# An antibody Fv against *Pyrobaculum aerophilum* acylphosphatase

The starting design was an antibody Fv seated against a helix and neighbouring loops and strands of acylphosphatase from *Pyrobaculum aerophilum*. All structures and binding outcomes described here were computed, and none was measured.

Target sequence: MEMARAHVFIRGKVQGVFFRQSMKEVAMRNGVKGWVRNRSDGKTVEAVLEGPRDAVMKVLEWARIGPPGARVEDIEVQWEEYKGEFKDFKILPTV

Starting design: VH: QVQLVQSGGGVVQPRRSLRLSCAASGFTFSDYDMHWVRQAPGKGLEWVAVILPKYGFTYYADSVKGRFTVSRDNSKNTLYLQMNSLRAEDTSVYYCARGDQSSSSSDYLSYYSDTWGQGTLVTVSS VL: QPVLTQPPSASGSPGQRVTISCSGSSSNIGSLGVNWYQQLPGTAPKLLIYSNNKRPSGVPDRFSGSKSGTSASLAISGLQSEDEAVYYCAAPDISLNDADVFGGGTKLTVL

Numbering is sequential along each chain. Binder residues are marked heavy or light, and unmarked residues belong to the target.

Heavy V50, heavy L52, heavy Y59 and light D98 surrounded the target's loop residue F18, while heavy F57 lay along the helix from S22 to R29. CDR-H3 reached K13, R71 and E73, and the light chain met the stretch from Q15 to Q21.

## Trial 1. Light 94

Light I94, which hydrogen-bonded to R20 through its backbone, was mutated to D. Benchmarked against the starting design, the variant ranked higher for predicted binding and was carried forward. The aspartate kept the backbone bond, formed a salt bridge with R20 and hydrogen-bonded to N38 and T94. A carboxylate probably suited these polar surroundings in this pose.

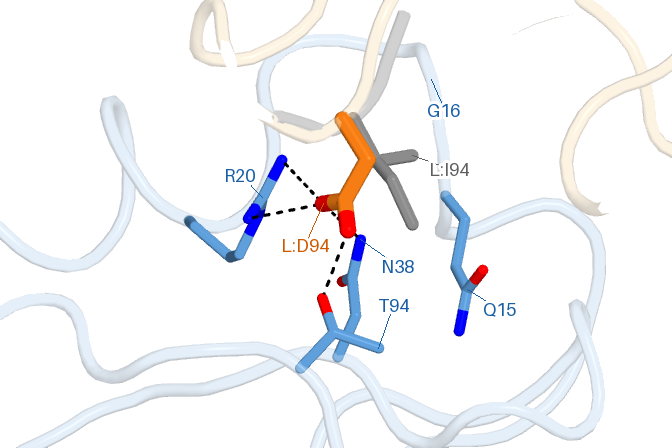
I to D at light position 94 near R20, N38 and T94, with the old side chain gray, the new one orange and target residues blue. Only one of the repeated predictions is pictured each time, with dashes for its possible hydrogen bonds; only those that persist from model to model count as bonds in the text.

## Trial 2. Heavy 50 and 59, light 92

The mutations were V to I at heavy position 50, Y to R at heavy 59 and P to D at light 92. The valine had touched F18, the tyrosine F18, Q21 and S22, and the proline G16. Together they were predicted to impair binding severely and were discarded. The variant could not be placed reliably, so no contacts explained the result.

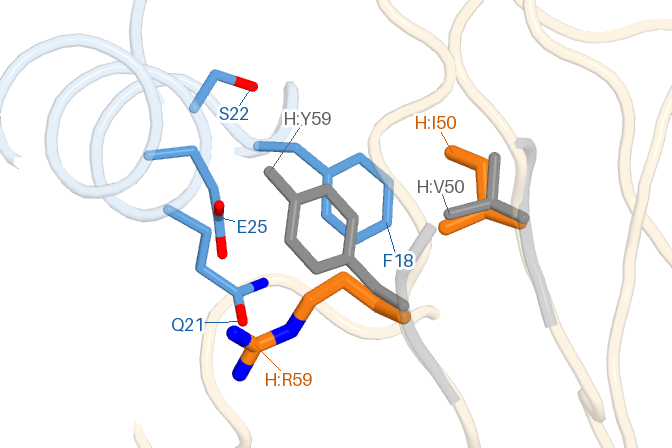
Y to R at heavy 59 and V to I at heavy 50, superimposed on the earlier pose near F18, Q21 and S22.

## Trial 3. Heavy 33, 103 and 108

The heavy chain received D to F at position 33, S to Y at 103 and Y to S at 108. The aspartate had grazed P68 and G69, the serine backbone had bonded to R71, and the tyrosine had contacted G12, K13, K43 and E73. The modelled grip neither tightened nor loosened, and the set was not kept. Heavy F33 met F18 and P68, and heavy Y103 engaged R71, but heavy S108 found no stable partner. Gains and losses may have cancelled.

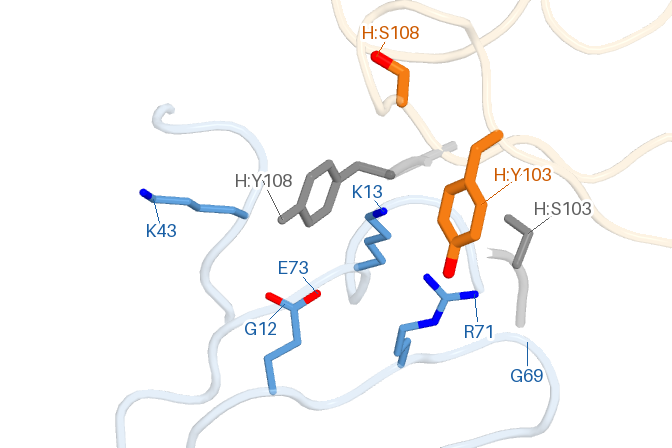
Y to S at heavy 108 and S to Y at heavy 103, with K13, R71 and E73.

## Trial 4. Heavy 50

V to Y at heavy position 50 enlarged a side chain resting on F18. Against the best design so far, the variant ranked about equally for predicted binding and was set aside. The tyrosine still touched F18, but heavy Y59 lost its bonds to S22 and heavy F57 left V26, suggesting that the bulk was accommodated without benefit.

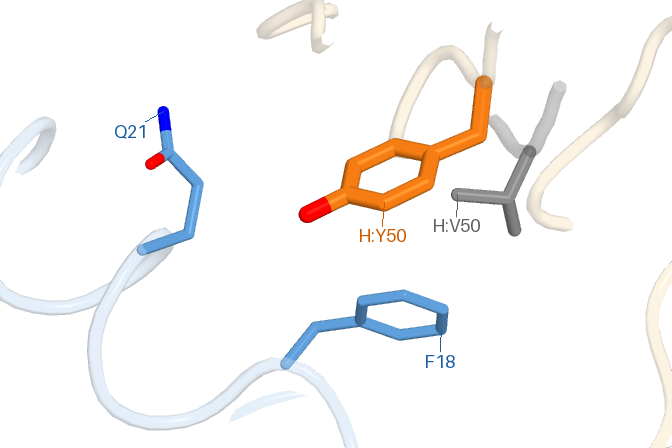
V to Y at heavy 50, with F18 and Q21.

## Trial 5. Heavy 108

Y to S at heavy position 108 was tried alone, removing the ring that lay against G12, K13 and K43 and hydrogen-bonded to E73. The mutation was predicted to improve binding and was retained. This time the serine hydrogen-bonded to K13, while heavy S106 reached R71 and heavy S110 and heavy Y111 engaged G16. The smaller residue probably let CDR-H3 settle closer, which its companion mutations in trial 3 may have prevented.

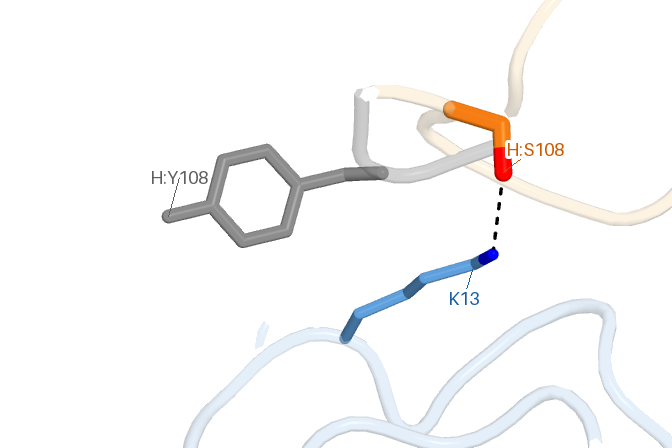
Y to S at heavy 108 beside K13, with the old binder superimposed on the new pose.

## Trial 6. Heavy 57

F to K at heavy position 57 replaced the ring covering S22, E25, V26 and R29. The predicted grip loosened greatly, and phenylalanine stayed. The lysine gave up that packing and sat near R29, while heavy L52 left F18 and heavy Y55 left W62. Charge repulsion and lost nonpolar contact probably both contributed.

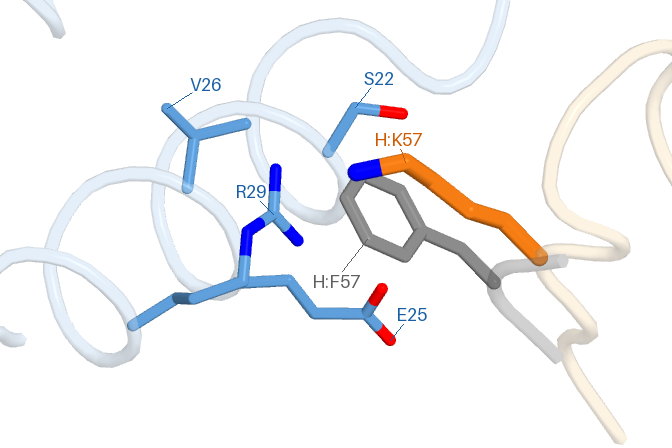
F to K at heavy 57, with S22, E25, V26 and R29.

## Trial 7. Heavy 53 and 104, light 31

This trial combined P to S at heavy position 53, S to G at heavy 104 and S to R at light 31. The proline had touched P68, heavy S104 had lacked a steady partner, and light S31 had grazed G42. The variant ranked above the best design so far for predicted binding, and all three were kept. Heavy S53 still touched P68, heavy G104 formed a backbone hydrogen bond with it, and light R31 lay against S40 and G42. Glycine's flexibility and arginine's reach may have helped, although neither was isolated.

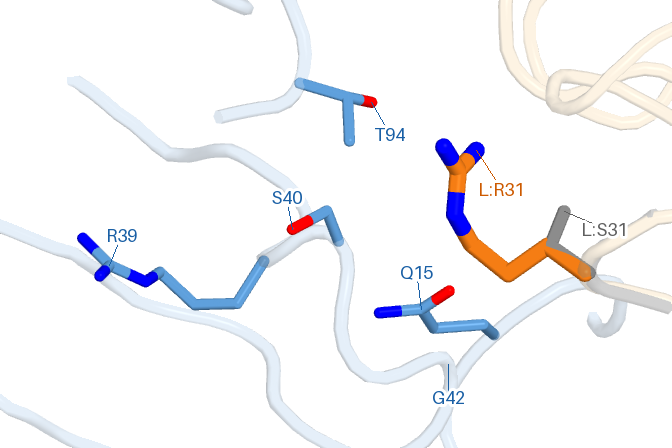
S to R at light 31, with R39, S40 and G42.

## Trial 8. Light 94

D to I at light position 94 restored the original residue. By then the aspartate hydrogen-bonded to T94 and, through its backbone, to R20, without the salt bridge. The reversal probably made little difference to predicted binding, and aspartate remained. Isoleucine preserved the backbone bond, suggesting that the carboxylate mattered less in this altered interface.

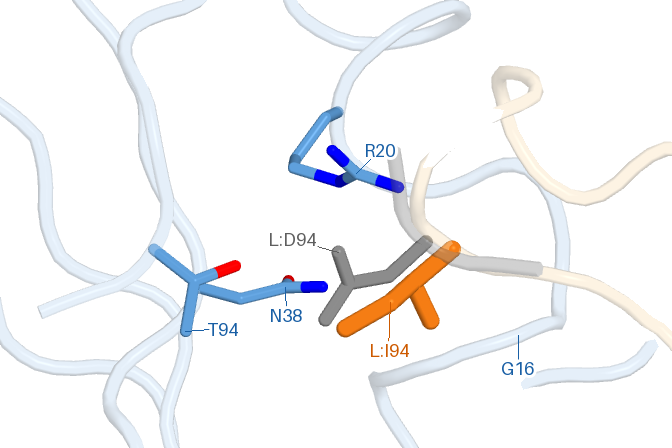
D to I at light 94, with R20, N38 and T94.

## Trial 9. Heavy 106 and 111, light 97

The mutations were S to E at heavy position 106, Y to L at heavy 111 and N to H at light 97. The serine had brushed R71, the tyrosine had engaged G16 and F18, and the asparagine had held Q21. The modelled grip loosened, and the set was dropped. Histidine kept Q21 and added I91, but both new heavy residues lacked steady contacts, and heavy S108 lost K13. Disengagement of CDR-H3 was a plausible cause.

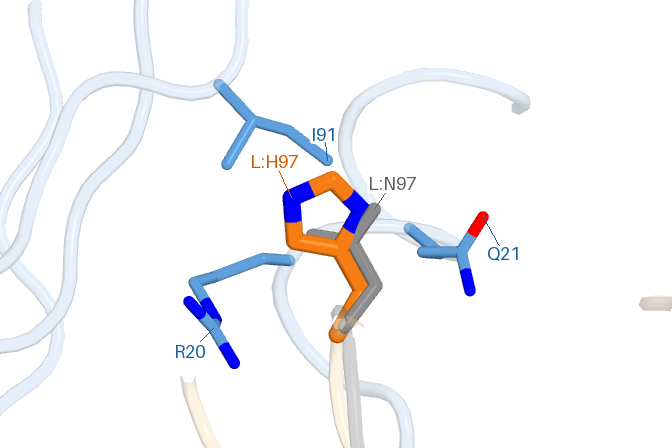
N to H at light 97, with R20, Q21 and I91.

## Trial 10. Heavy 59 and 102, light 92

Y to I at heavy position 59 accompanied S to F at heavy 102 and P to N at light 92. The tyrosine had touched F18 and Q21 and hydrogen-bonded to S22, whereas the serine had only skimmed P68 and the proline G16. Benchmarked against the best design so far, the variant ranked lower for predicted binding and was rejected. Heavy F102 packed against I65 and P68, and heavy I59 kept F18 and Q21 but lost S22. That loss, with the broken salt bridge from heavy D100 to K13, may have outweighed the new packing.

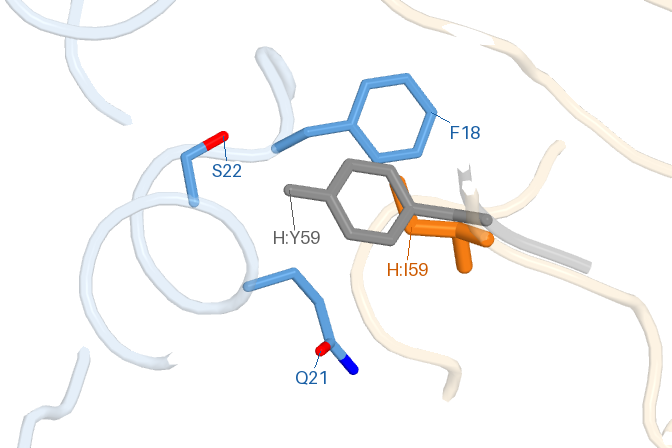
Y to I at heavy 59, with F18, Q21 and S22.

## Trial 11. Light 94

D to P at light position 94 altered the residue bonded to R20 and T94. It was predicted to impair binding sharply and was not kept. Proline made no lasting target contact. Since both aspartate and isoleucine had supported the backbone bond to R20, proline's constrained ring probably disturbed the required loop geometry.

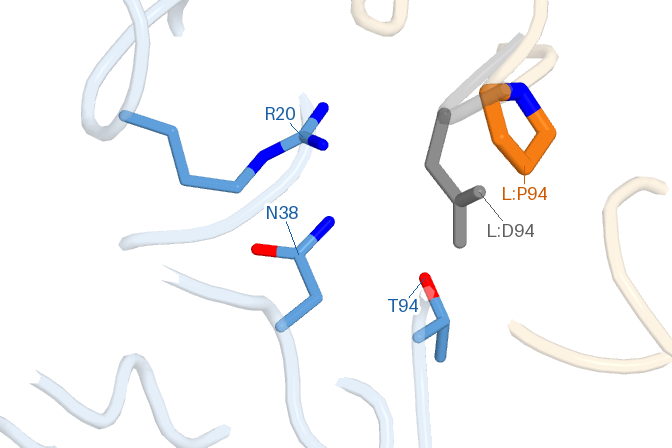
D to P at light 94, with R20, N38 and T94.

## Trial 12. Heavy 104 and 110, light 97

G to E at heavy position 104, S to D at heavy 110 and N to D at light 97 replaced residues touching P68, G16 and Q21, respectively. The computed grip slackened, and none was retained. The glutamate lost P68, heavy D110 only grazed K13, and light D97 touched Q21 without the backbone bond. Heavy D100 and heavy S108 also released K13, so the added negative charge may have unsettled CDR-H3.

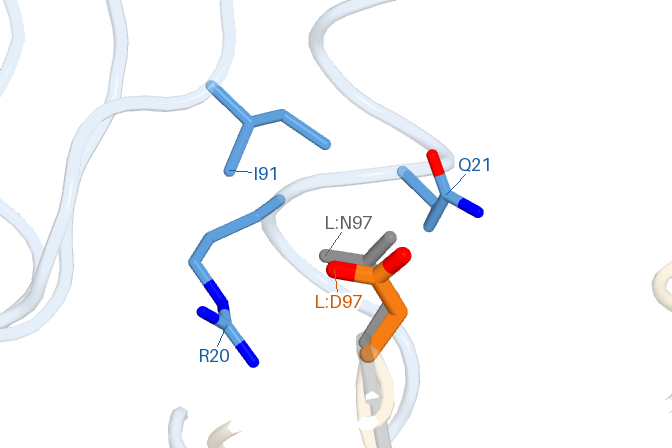
N to D at light 97, with R20, Q21 and I91.

## Trial 13. Heavy 57

F to Y at heavy position 57 added a hydroxyl to the ring lying on S22, E25, V26 and R29. The variant ranked below the best design so far for predicted binding and was discarded. Tyrosine touched the same residues, and although heavy Y55 lost W62, other contacts appeared. The contacts gave no clear explanation.

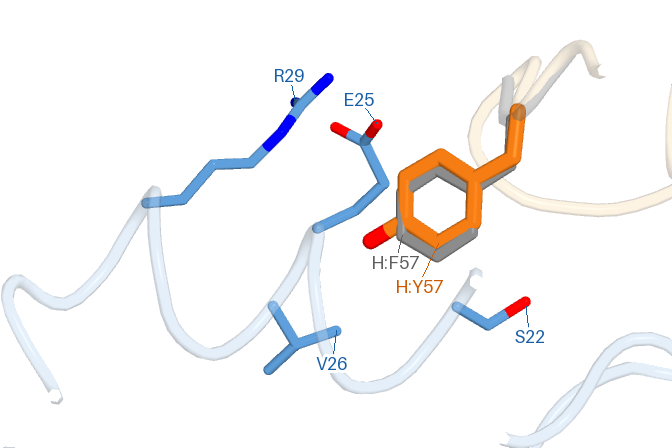
F to Y at heavy 57, with S22, E25, V26 and R29.

## Trial 14. Light 98

D to V at light position 98 replaced a residue that touched G16, hydrogen-bonded to the backbone of V17 and F18, and formed a salt bridge with R20. The mutation was predicted to weaken binding greatly, and aspartate stayed. Valine merely brushed F18, and light N97 lost its bond to Q21. The carboxylate probably anchored this target loop as a nonpolar group could not.

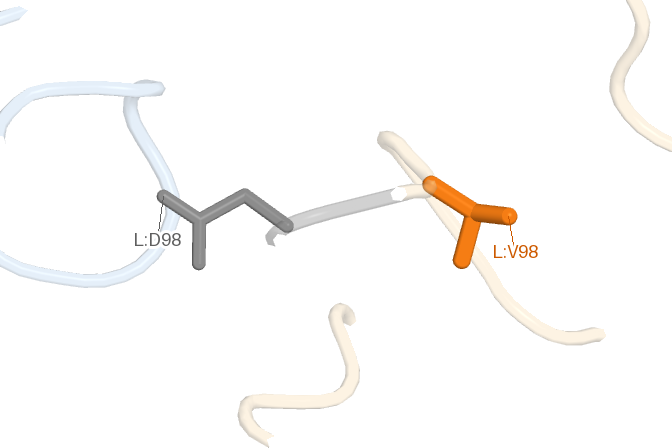
D to V at light 98, with the old binder superimposed on the new pose and no target residues drawn.

## Trial 15. Heavy 50 and 59, light 32

The mutations were V to M at heavy position 50, Y to S at heavy 59 and L to H at light 32. The valine had contacted F18, the tyrosine F18, Q21 and S22, and the leucine Q15 and G16. The predicted grip loosened markedly, and the set was rejected. Both heavy residues still touched F18, but heavy S59 lost Q21 and S22, and light H32 lost G16. Serine was probably too short to replace tyrosine, although its share of the decline was not isolated.

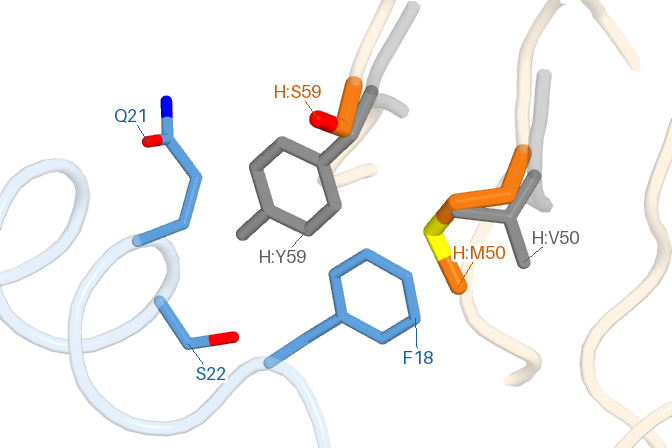
Y to S at heavy 59 and V to M at heavy 50, with F18, Q21 and S22.

## The final design and the target's preferences

The best design overall came from trial 7 and ranked far above the start for predicted binding. It carried P to S at heavy position 53, S to G at heavy 104, Y to S at heavy 108, S to R at light 31 and I to D at light 94.

Final design: VH: QVQLVQSGGGVVQPRRSLRLSCAASGFTFSDYDMHWVRQAPGKGLEWVAVILSKYGFTYYADSVKGRFTVSRDNSKNTLYLQMNSLRAEDTSVYYCARGDQSSGSSDSLSYYSDTWGQGTLVTVSS VL: QPVLTQPPSASGSPGQRVTISCSGSSSNIGRLGVNWYQQLPGTAPKLLIYSNNKRPSGVPDRFSGSKSGTSASLAISGLQSEDEAVYYCAAPDDSLNDADVFGGGTKLTVL

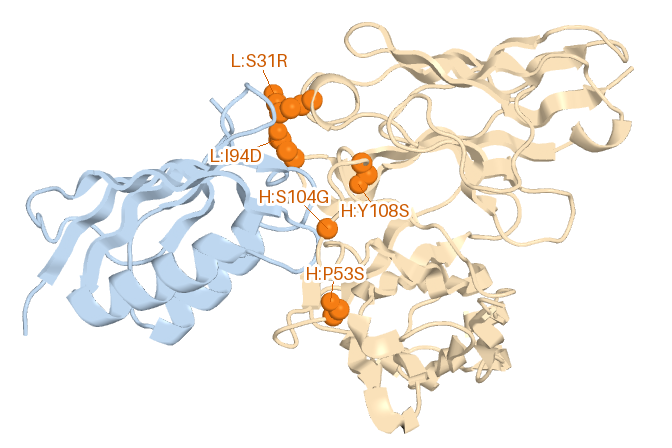
The final complex, with the target pale blue, the binder pale orange and side chains that differ from the start as orange spheres.

The predictions favored a binder that enclosed F18 with nonpolar and aromatic side chains and hydrogen-bonded to the backbone around it. Single mutations supported aspartate at light 98 facing R20, phenylalanine at heavy 57 along the helix, and a small polar serine at heavy 108 near K13. Light 94 accepted aspartate or isoleucine, both of which kept the backbone bond to R20, and heavy 50 gained nothing from tyrosine. Combined mutations pointed less firmly to tyrosine at heavy 59 and 111, glycine at heavy 104 and arginine at light 31. The predictions disfavored lysine or tyrosine at heavy 57, proline at light 94, valine at light 98 and, more tentatively, added acidic residues in CDR-H3.